User: The target is glutathione S-transferase from the Terrabacteria group.

Target sequence: MNTDPIYHITTRSDWRKARSSMLYHPSSLESEGFIHCSALNQVCSSARRHFYGQTGLVLLEIDPTVSGMKVQWENTTGGEELFPHLYGPLPVRAVLRVYDFPPNPDGNFSLPAGLPARGD

Starting nanobody, numbered sequentially along the chain: QVQLVESGGGSVQAGGSLRLSCVASGDTSSLKTMGWFRQAPGKEREGVAALITGIDITYYADSVKGRFTVSLDNAKNTVYLQMNSLKPEDTALYYCAAATSRAVYAFLRGNADYWGQGTQVTVSA

Backbone model:
Amino acid sequence: MNTDPIYHITTRSDWRKARSSMLYHPSSLESEGFIHCSALNQVCSSARRHFYGQTGLVLLEIDPTVSGMKVQWENTTGGEELFPHLYGPLPVRAVLRVYDFPPNPDGNFSLPAGLPARGD
Amino acid sequence: QVQLVESGGGSVQAGGSLRLSCVASGDTSSLKTMGWFRQAPGKEREGVAALITGIDITYYADSVKGRFTVSLDNAKNTVYLQMNSLKPEDTALYYCAAATSRAVYAFLRGNADYWGQGTQVTVSA
């Protein structure tokens, strides 16, 4: 069982709504059936790929061991790299930390302060 | 096109068990979500159980969790609902359903592409 935290990038406004209802239910859960997450060492590349230059983002650090979490490590885009997908809404109690996640001046991303510089 | 045909319904006393079967035919390789719904007289149809084809992930309504098990036999294109510890409130017309997407929460709210005709389950006190 992999107990390392997994990570999810979303907007500050969507996270604020989730805190009010105690449950995070993004549109991908409805359209694709799961929430896109990353291992720590996948965060910045995922951010560049999907959020390049975008402001107003937060990075959620998630405990995958919370009861009821259905995490599947898979690739659904045809590549070989596996990503953690959460098949169900994310309960707010599973979120360990929330980091502001602004882009660098060049539009790429760096990990927030307080996270390891490299996945160990 | 996909056709779904249920069987295995019937009458049973409370505490008993039944196993429903649903045979899928046609373009079955397109199916990503399969599962079961039920409708009691005078009530809205509700999702009971679902699975995502190709991965070991299943979903259950709270009212049946721990008592019902959904499973798929790919070789027979058949989805099953094993119903144990049956209660009178489980009495309903049970439908098999399937969808071509993995949007399982939409599926469980009734957004399915294919539906069977239903099989009656009656649980007497």
């Amino acid at each position: 069982m992999n107990t390392d935290p997994i990570y999810h990038i979303t907007t500050r406004s969507d996270w604020r709504k989730a805190r009010s209802s105690m449950l995070y239910h993004p549109s991908s859960l409805e359209s694709e059936g799961f929430i896109h997450c990353s291992a720590l060492n996948q965060v910045c590349s995922s951010a560049r790929r999907h959020f390049y230059g975008q402001t107003g983002l937060v990075l959620l650090e998630i405990d995958p061991t919370v009861s009821g979490m259905k995490v599947q490590w898979e690739n659904t885009t045809g590549g070989e790299e596996l990503f953690p997908h959460l098949y169900g809404p994310l309960p707010v109690r599973a979120v360990l930390r929330v980091y502001d996640f602004p882009p660098n001046p060049d539009g790429n991303f760096s990990l927030p302060a307080g996270l390891p510089a490299r996945g160990d | 096109q996909v056709q779904l045909v249920e069987s295995g319904g019937g009458s049973v006393q409370a505490g008993g068990s039944l196993r429903l079967s649903c045979v899928a035919s046609g373009d079955t390789s397109s199916l990503k979500t399969m599962g079961w719904f039920r409708q009691a007289p005078g009530k809205e149809r509700e999702g009971v159980a679902a699975l995502i084809t190709g991965i070991d992930i299943t979903y259950y309504a709270d009212s049946v969790k721990g008592r019902f098990t959904v499973s798929l036999d790919n070789a027979k294109n058949t989805v099953y609902l094993q119903m144990n510890s049956l209660k009178p409130e489980d009495t309903a017309l049970y439908y098999c359903a399937a969808a071509t997407s993995r949007a399982v929460y939409a599926f469980l709210r009734g957004n399915a592409d294919y539906w069977g005709q239903g099989t009656q389950v009656t649980v007497s006190a």

All structures and outcomes here are model predictions, untested by experiment.

Should I prioritize A103Y with Y105I when choosing binders to make?

Advisor: No, predicted binding falls. Both substitutions lie in CDR3, but neither the starting design nor this variant docks convincingly, so contacts cannot explain the drop.

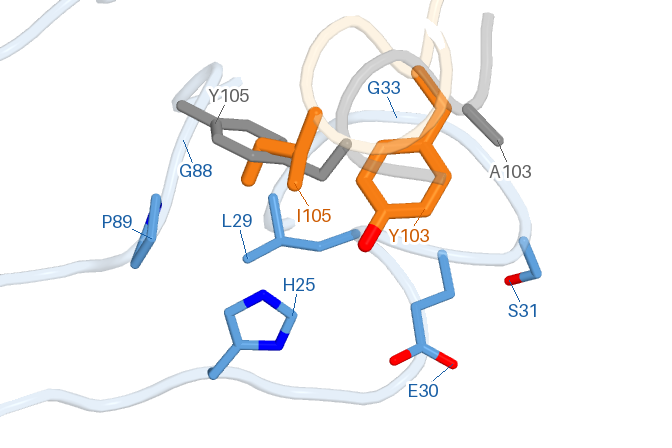
A103Y and Y105I near target L29, E30 and G33, with old side chains gray, new ones orange and target residues blue. Dashes in these pictures mark polar contacts in a single prediction; the discussion ignores those that don't recur across predictions.

User: Is Y105L alone predicted to be the better binder?

Advisor: No, predicted worse. This CDR3 substitution also leaves the binding mode unresolved, and the starting design remains the parent.

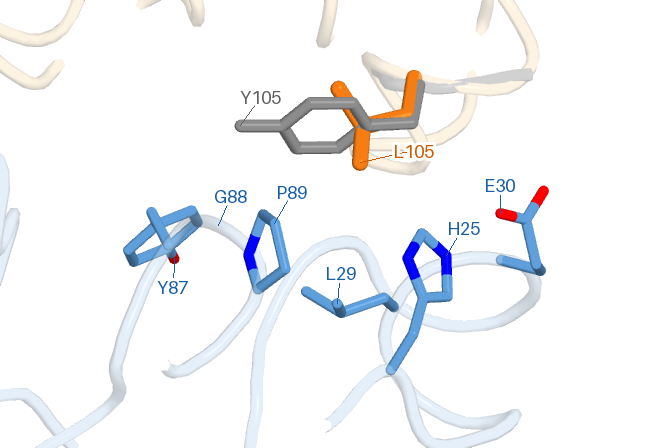
Y105L near target H25, L29 and E30.

User: Would the Y59F, A103L, V104W variant bind less well than the parent?

Advisor: No, it is predicted to bind better, and it becomes the parent. A defined interface appears. In CDR2, F59 rests against target Y87. In CDR3, L103 lies against target E32, while W104 covers target G33 and G88 and hydrogen-bonds to the G33 backbone. Glycines leave backbone exposed, which plausibly suits a broad indole, though the substitutions share the credit.

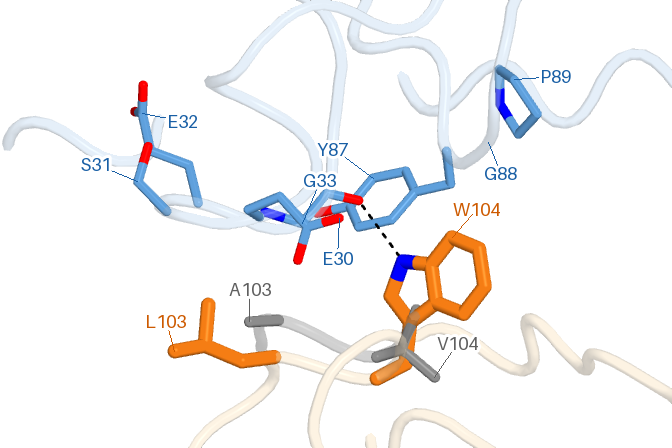
A103L and V104W near target E32, G33 and G88.

User: Do T58W, L103G and W104Y make this a weaker binder?

Advisor: Yes, much weaker in the prediction, with no reliable pose. In the parent, the CDR2 backbone at T58 hydrogen-bonds to target K70. Tryptophan adds bulk there, glycine removes the side chain touching target E32, and tyrosine may not reproduce the indole's bond to target G33. Any of these could be responsible.

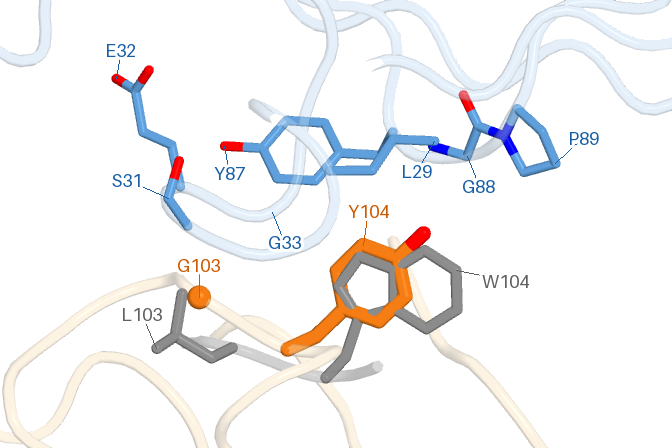
W104Y and L103G near target E32, G33 and G88.

User: Does R102M retain less affinity than the parent?

Advisor: Yes, far less is predicted. R102 in CDR3 forms a salt bridge with target E74 and a hydrogen bond to target Y87. Methionine is long but uncharged and cannot replace either. This substitution alone unsettles the pose, suggesting that arginine is an anchor.

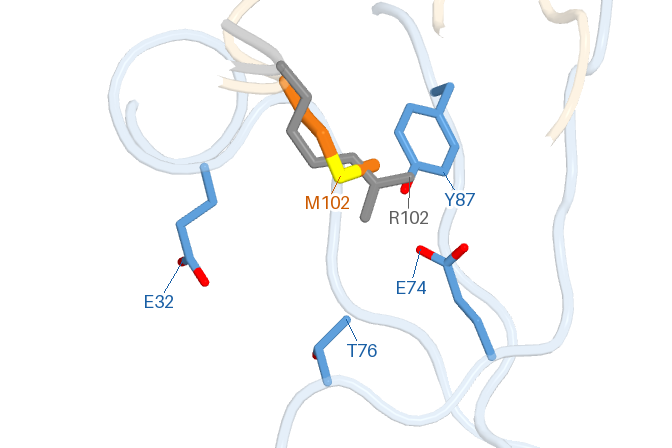
R102M near target E74 and Y87.

User: Should I prioritize I57Y with T58Y?

Advisor: No, predicted binding falls sharply. I57 nestles against target K70 and Y87, beside the T58 backbone bond. With tyrosines at both positions the docking becomes uncertain, perhaps because the rings crowd this stretch of CDR2.

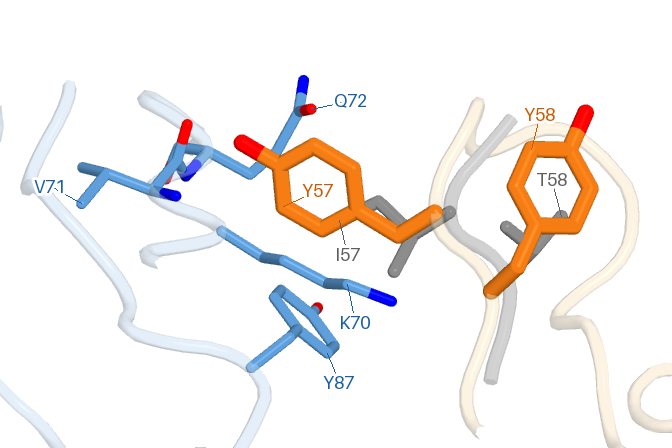
I57Y and T58Y near target K70, Q72 and Y87.

User: Is the D56G, F59Y, L103A variant predicted to be better?

Advisor: No, predicted worse, without a dependable pose. D56 in CDR2 has no persistent target contact, while the other substitutions undo F59 on target Y87 and L103 on target E32. W104 is still present, so it apparently cannot secure the interface by itself, although glycine may also loosen the loop.

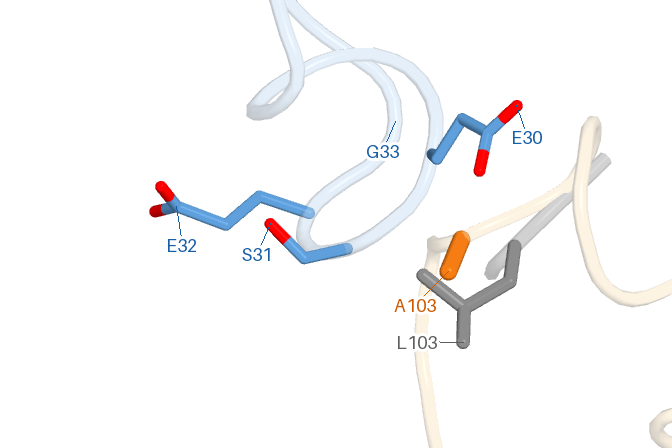
L103A near target S31, E32 and G33.

User: Would I55S with F59W bind less well than the parent?

Advisor: Yes, far less well by prediction, and no clear pose remains. I55 in CDR2 touches target Q72 and Y87, and F59 also meets that tyrosine. Serine gives up nonpolar surface and tryptophan demands more room, so either could spoil the fit.

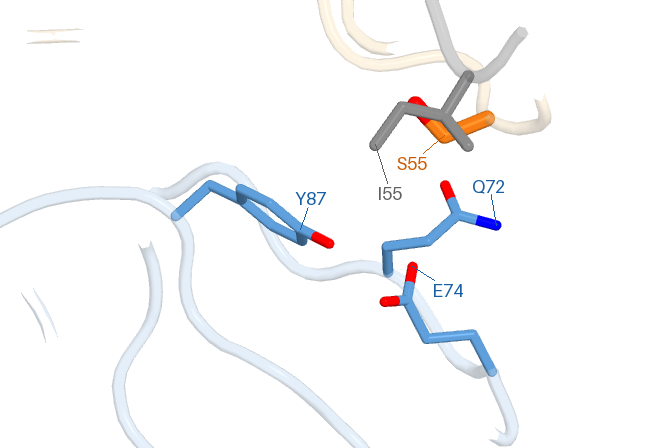
I55S near target Q72, E74 and Y87.

User: Does I52L make it a weaker binder?

Advisor: No, predicted binding is essentially unchanged. Leucine at this CDR2 position leans on target Y87 as isoleucine does, so the branching seems to matter little. The parent keeps I52.

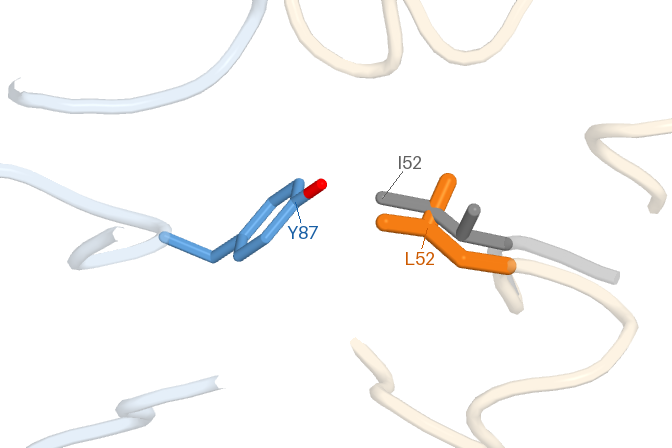
I52L beside target Y87.

User: Does R102K with Y105R retain less affinity?

Advisor: Yes, it is expected to retain less. K102 keeps the salt bridge to target E74 but loses the hydrogen bond to target Y87. Y105 lies against target H25 and E30, whereas R105 meets L29 and E30, forming a salt bridge with the latter. Charge pairing alone seems insufficient, though either substitution could cause the loss.

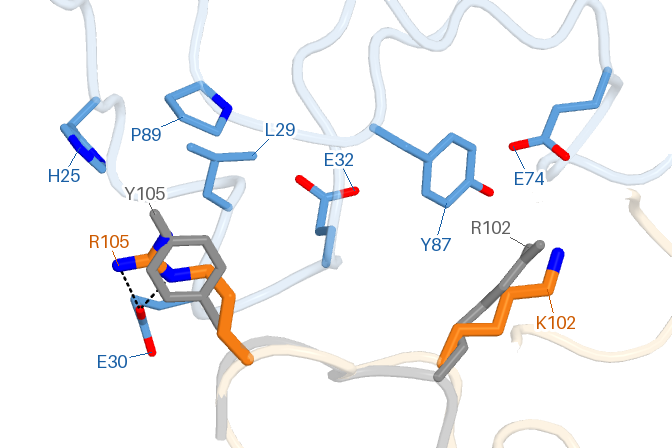
R102K and Y105R near target E30, E74 and Y87.

User: Should I prioritize D56N with D113A?

Advisor: Yes, predicted binding rises, and this becomes the parent. Neither position 56 in CDR2 nor 113 in CDR3 consistently touches the target, before or after, so contacts do not explain the gain. Removing negative charge might ease the approach to a glutamate-rich site, but that is conjecture.

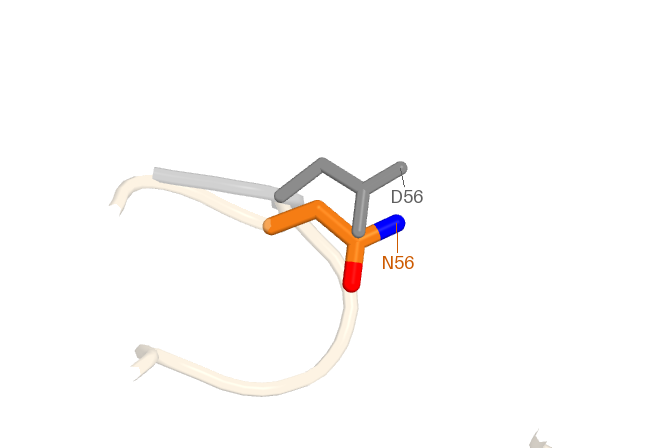
D56N, with no target residue close enough to draw.

User: Is the F59Y, W104S, Y105N variant predicted to be better?

Advisor: No, predicted far worse, with no trustworthy pose. In this parent, F59 touches target K70 and Y87, W104 covers target G33 and G88, and Y105 meets target H25 and E30. Replacing the CDR3 rings with small polar groups probably costs packing, while the effect of the added hydroxyl at 59 cannot be separated.

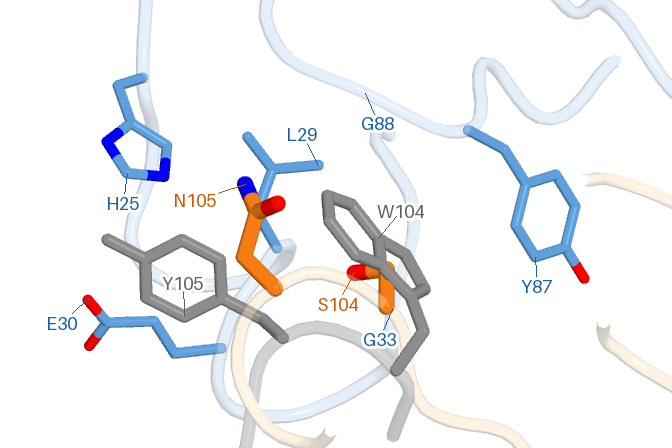
W104S and Y105N overlaid on the parent's pose, near target H25, E30, G33 and G88.

User: Would Y105L bind less well than the current parent?

Advisor: No, it is predicted to bind far better, and it is carried forward. The side chain trades target H25 for L29 while staying against E30. Leucine against leucine offers a plausible hydrophobic fit on this target helix. The same substitution hurt the starting design, so its benefit seems to depend on the other changes establishing a pose.

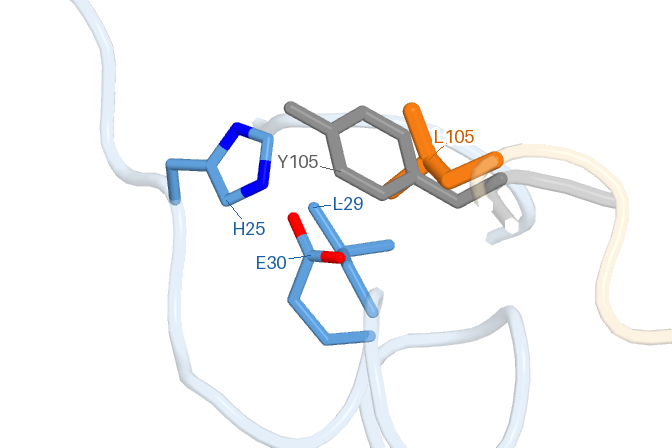
Y105L near target H25, L29 and E30.

User: Does I55F make it a weaker binder?

Advisor: Yes, much weaker in the model. Phenylalanine keeps the contacts with target Q72 and Y87 and also reaches E74, while binder F59 picks up target K70. More contact need not help: the ring may crowd the glutamate that pairs with binder R102.

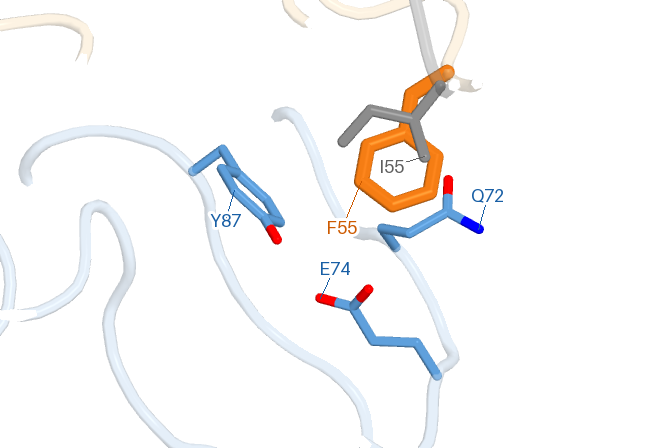
I55F near target Q72, E74 and Y87.

User: Does F59I with R109G retain less affinity?

Advisor: Yes, far less is predicted. I59 no longer stays against target Y87, and glycine removes the salt bridge from R109 in CDR3 to target E30. Binder W104 gains contact with target Y87, apparently without compensating. Either loss could dominate.

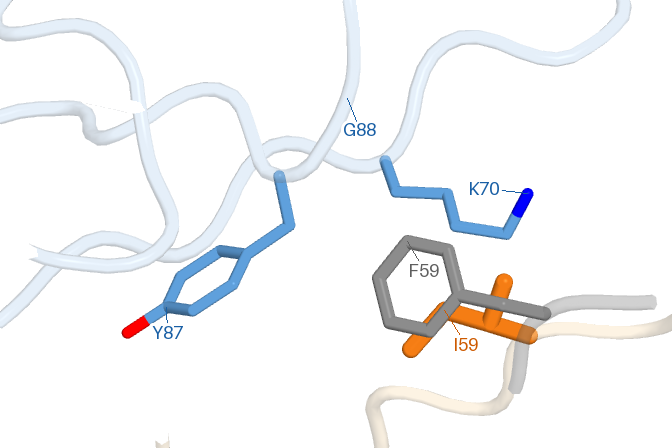
F59I near target K70, Y87 and G88.

User: Should I prioritize the I55G, L103K, R109Y variant?

Advisor: No, predicted binding falls steeply. G55 makes a backbone hydrogen bond to target Q72 but gives up the packing there and on Y87. K103 touches target S31 and E32 without a salt bridge, and Y109 loses the link to target E30.

Elsewhere, binder I57, F59 and R102 gain contact with target Q72, K70 and F34, respectively. However, W104 leaves target G88 and L105 leaves target L29 and E30, suggesting that CDR3 is displaced.

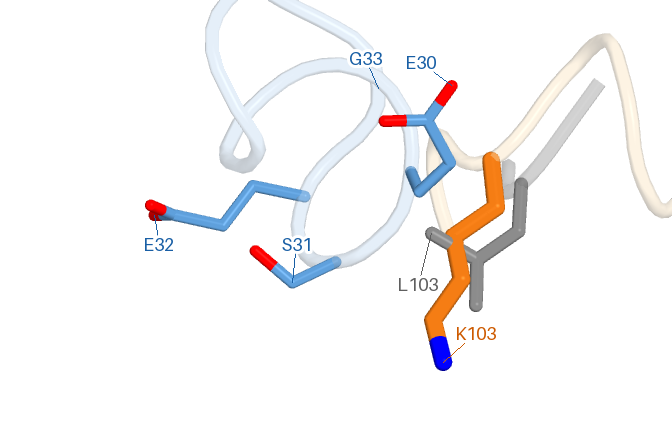
L103K near target S31, E32 and G33.

User: Which design comes out best, and what does this target want?

Advisor: The best carries D56N, Y59F, A103L, V104W, Y105L and D113A. It has a confidently modelled interface and is predicted to bind far better than the starting design.

Final sequence: QVQLVESGGGSVQAGGSLRLSCVASGDTSSLKTMGWFRQAPGKEREGVAALITGINITFYADSVKGRFTVSLDNAKNTVYLQMNSLKPEDTALYYCAAATSRLWLAFLRGNAAYWGQGTQVTVSA

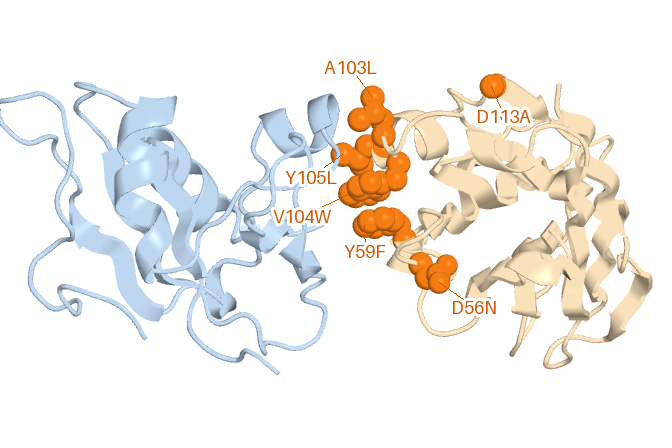
The final complex, with the target pale blue, the binder pale orange and side chains that differ from the start as orange spheres.

The predictions favor a hydrophobic CDR2 cluster around target Y87: isoleucine or leucine at 52, isoleucines at 55 and 57, and phenylalanine at 59, with the T58 backbone bonded to target K70.

In CDR3, they favor R102 bridging target E74 and Y87, L103 against target E32, W104 over target G33 and G88, and R109 paired with target E30. With that interface in place, leucine at 105 suits target L29. Neutral residues at 56 and 113 help as a pair, for uncertain reasons.

The clearest substitutions to avoid are methionine at 102 and phenylalanine at 55. Larger rings at 57 to 59, smaller side chains at 55, 103 or 104, and loss of R109 also look unfavorable, although that evidence comes only from combined substitutions.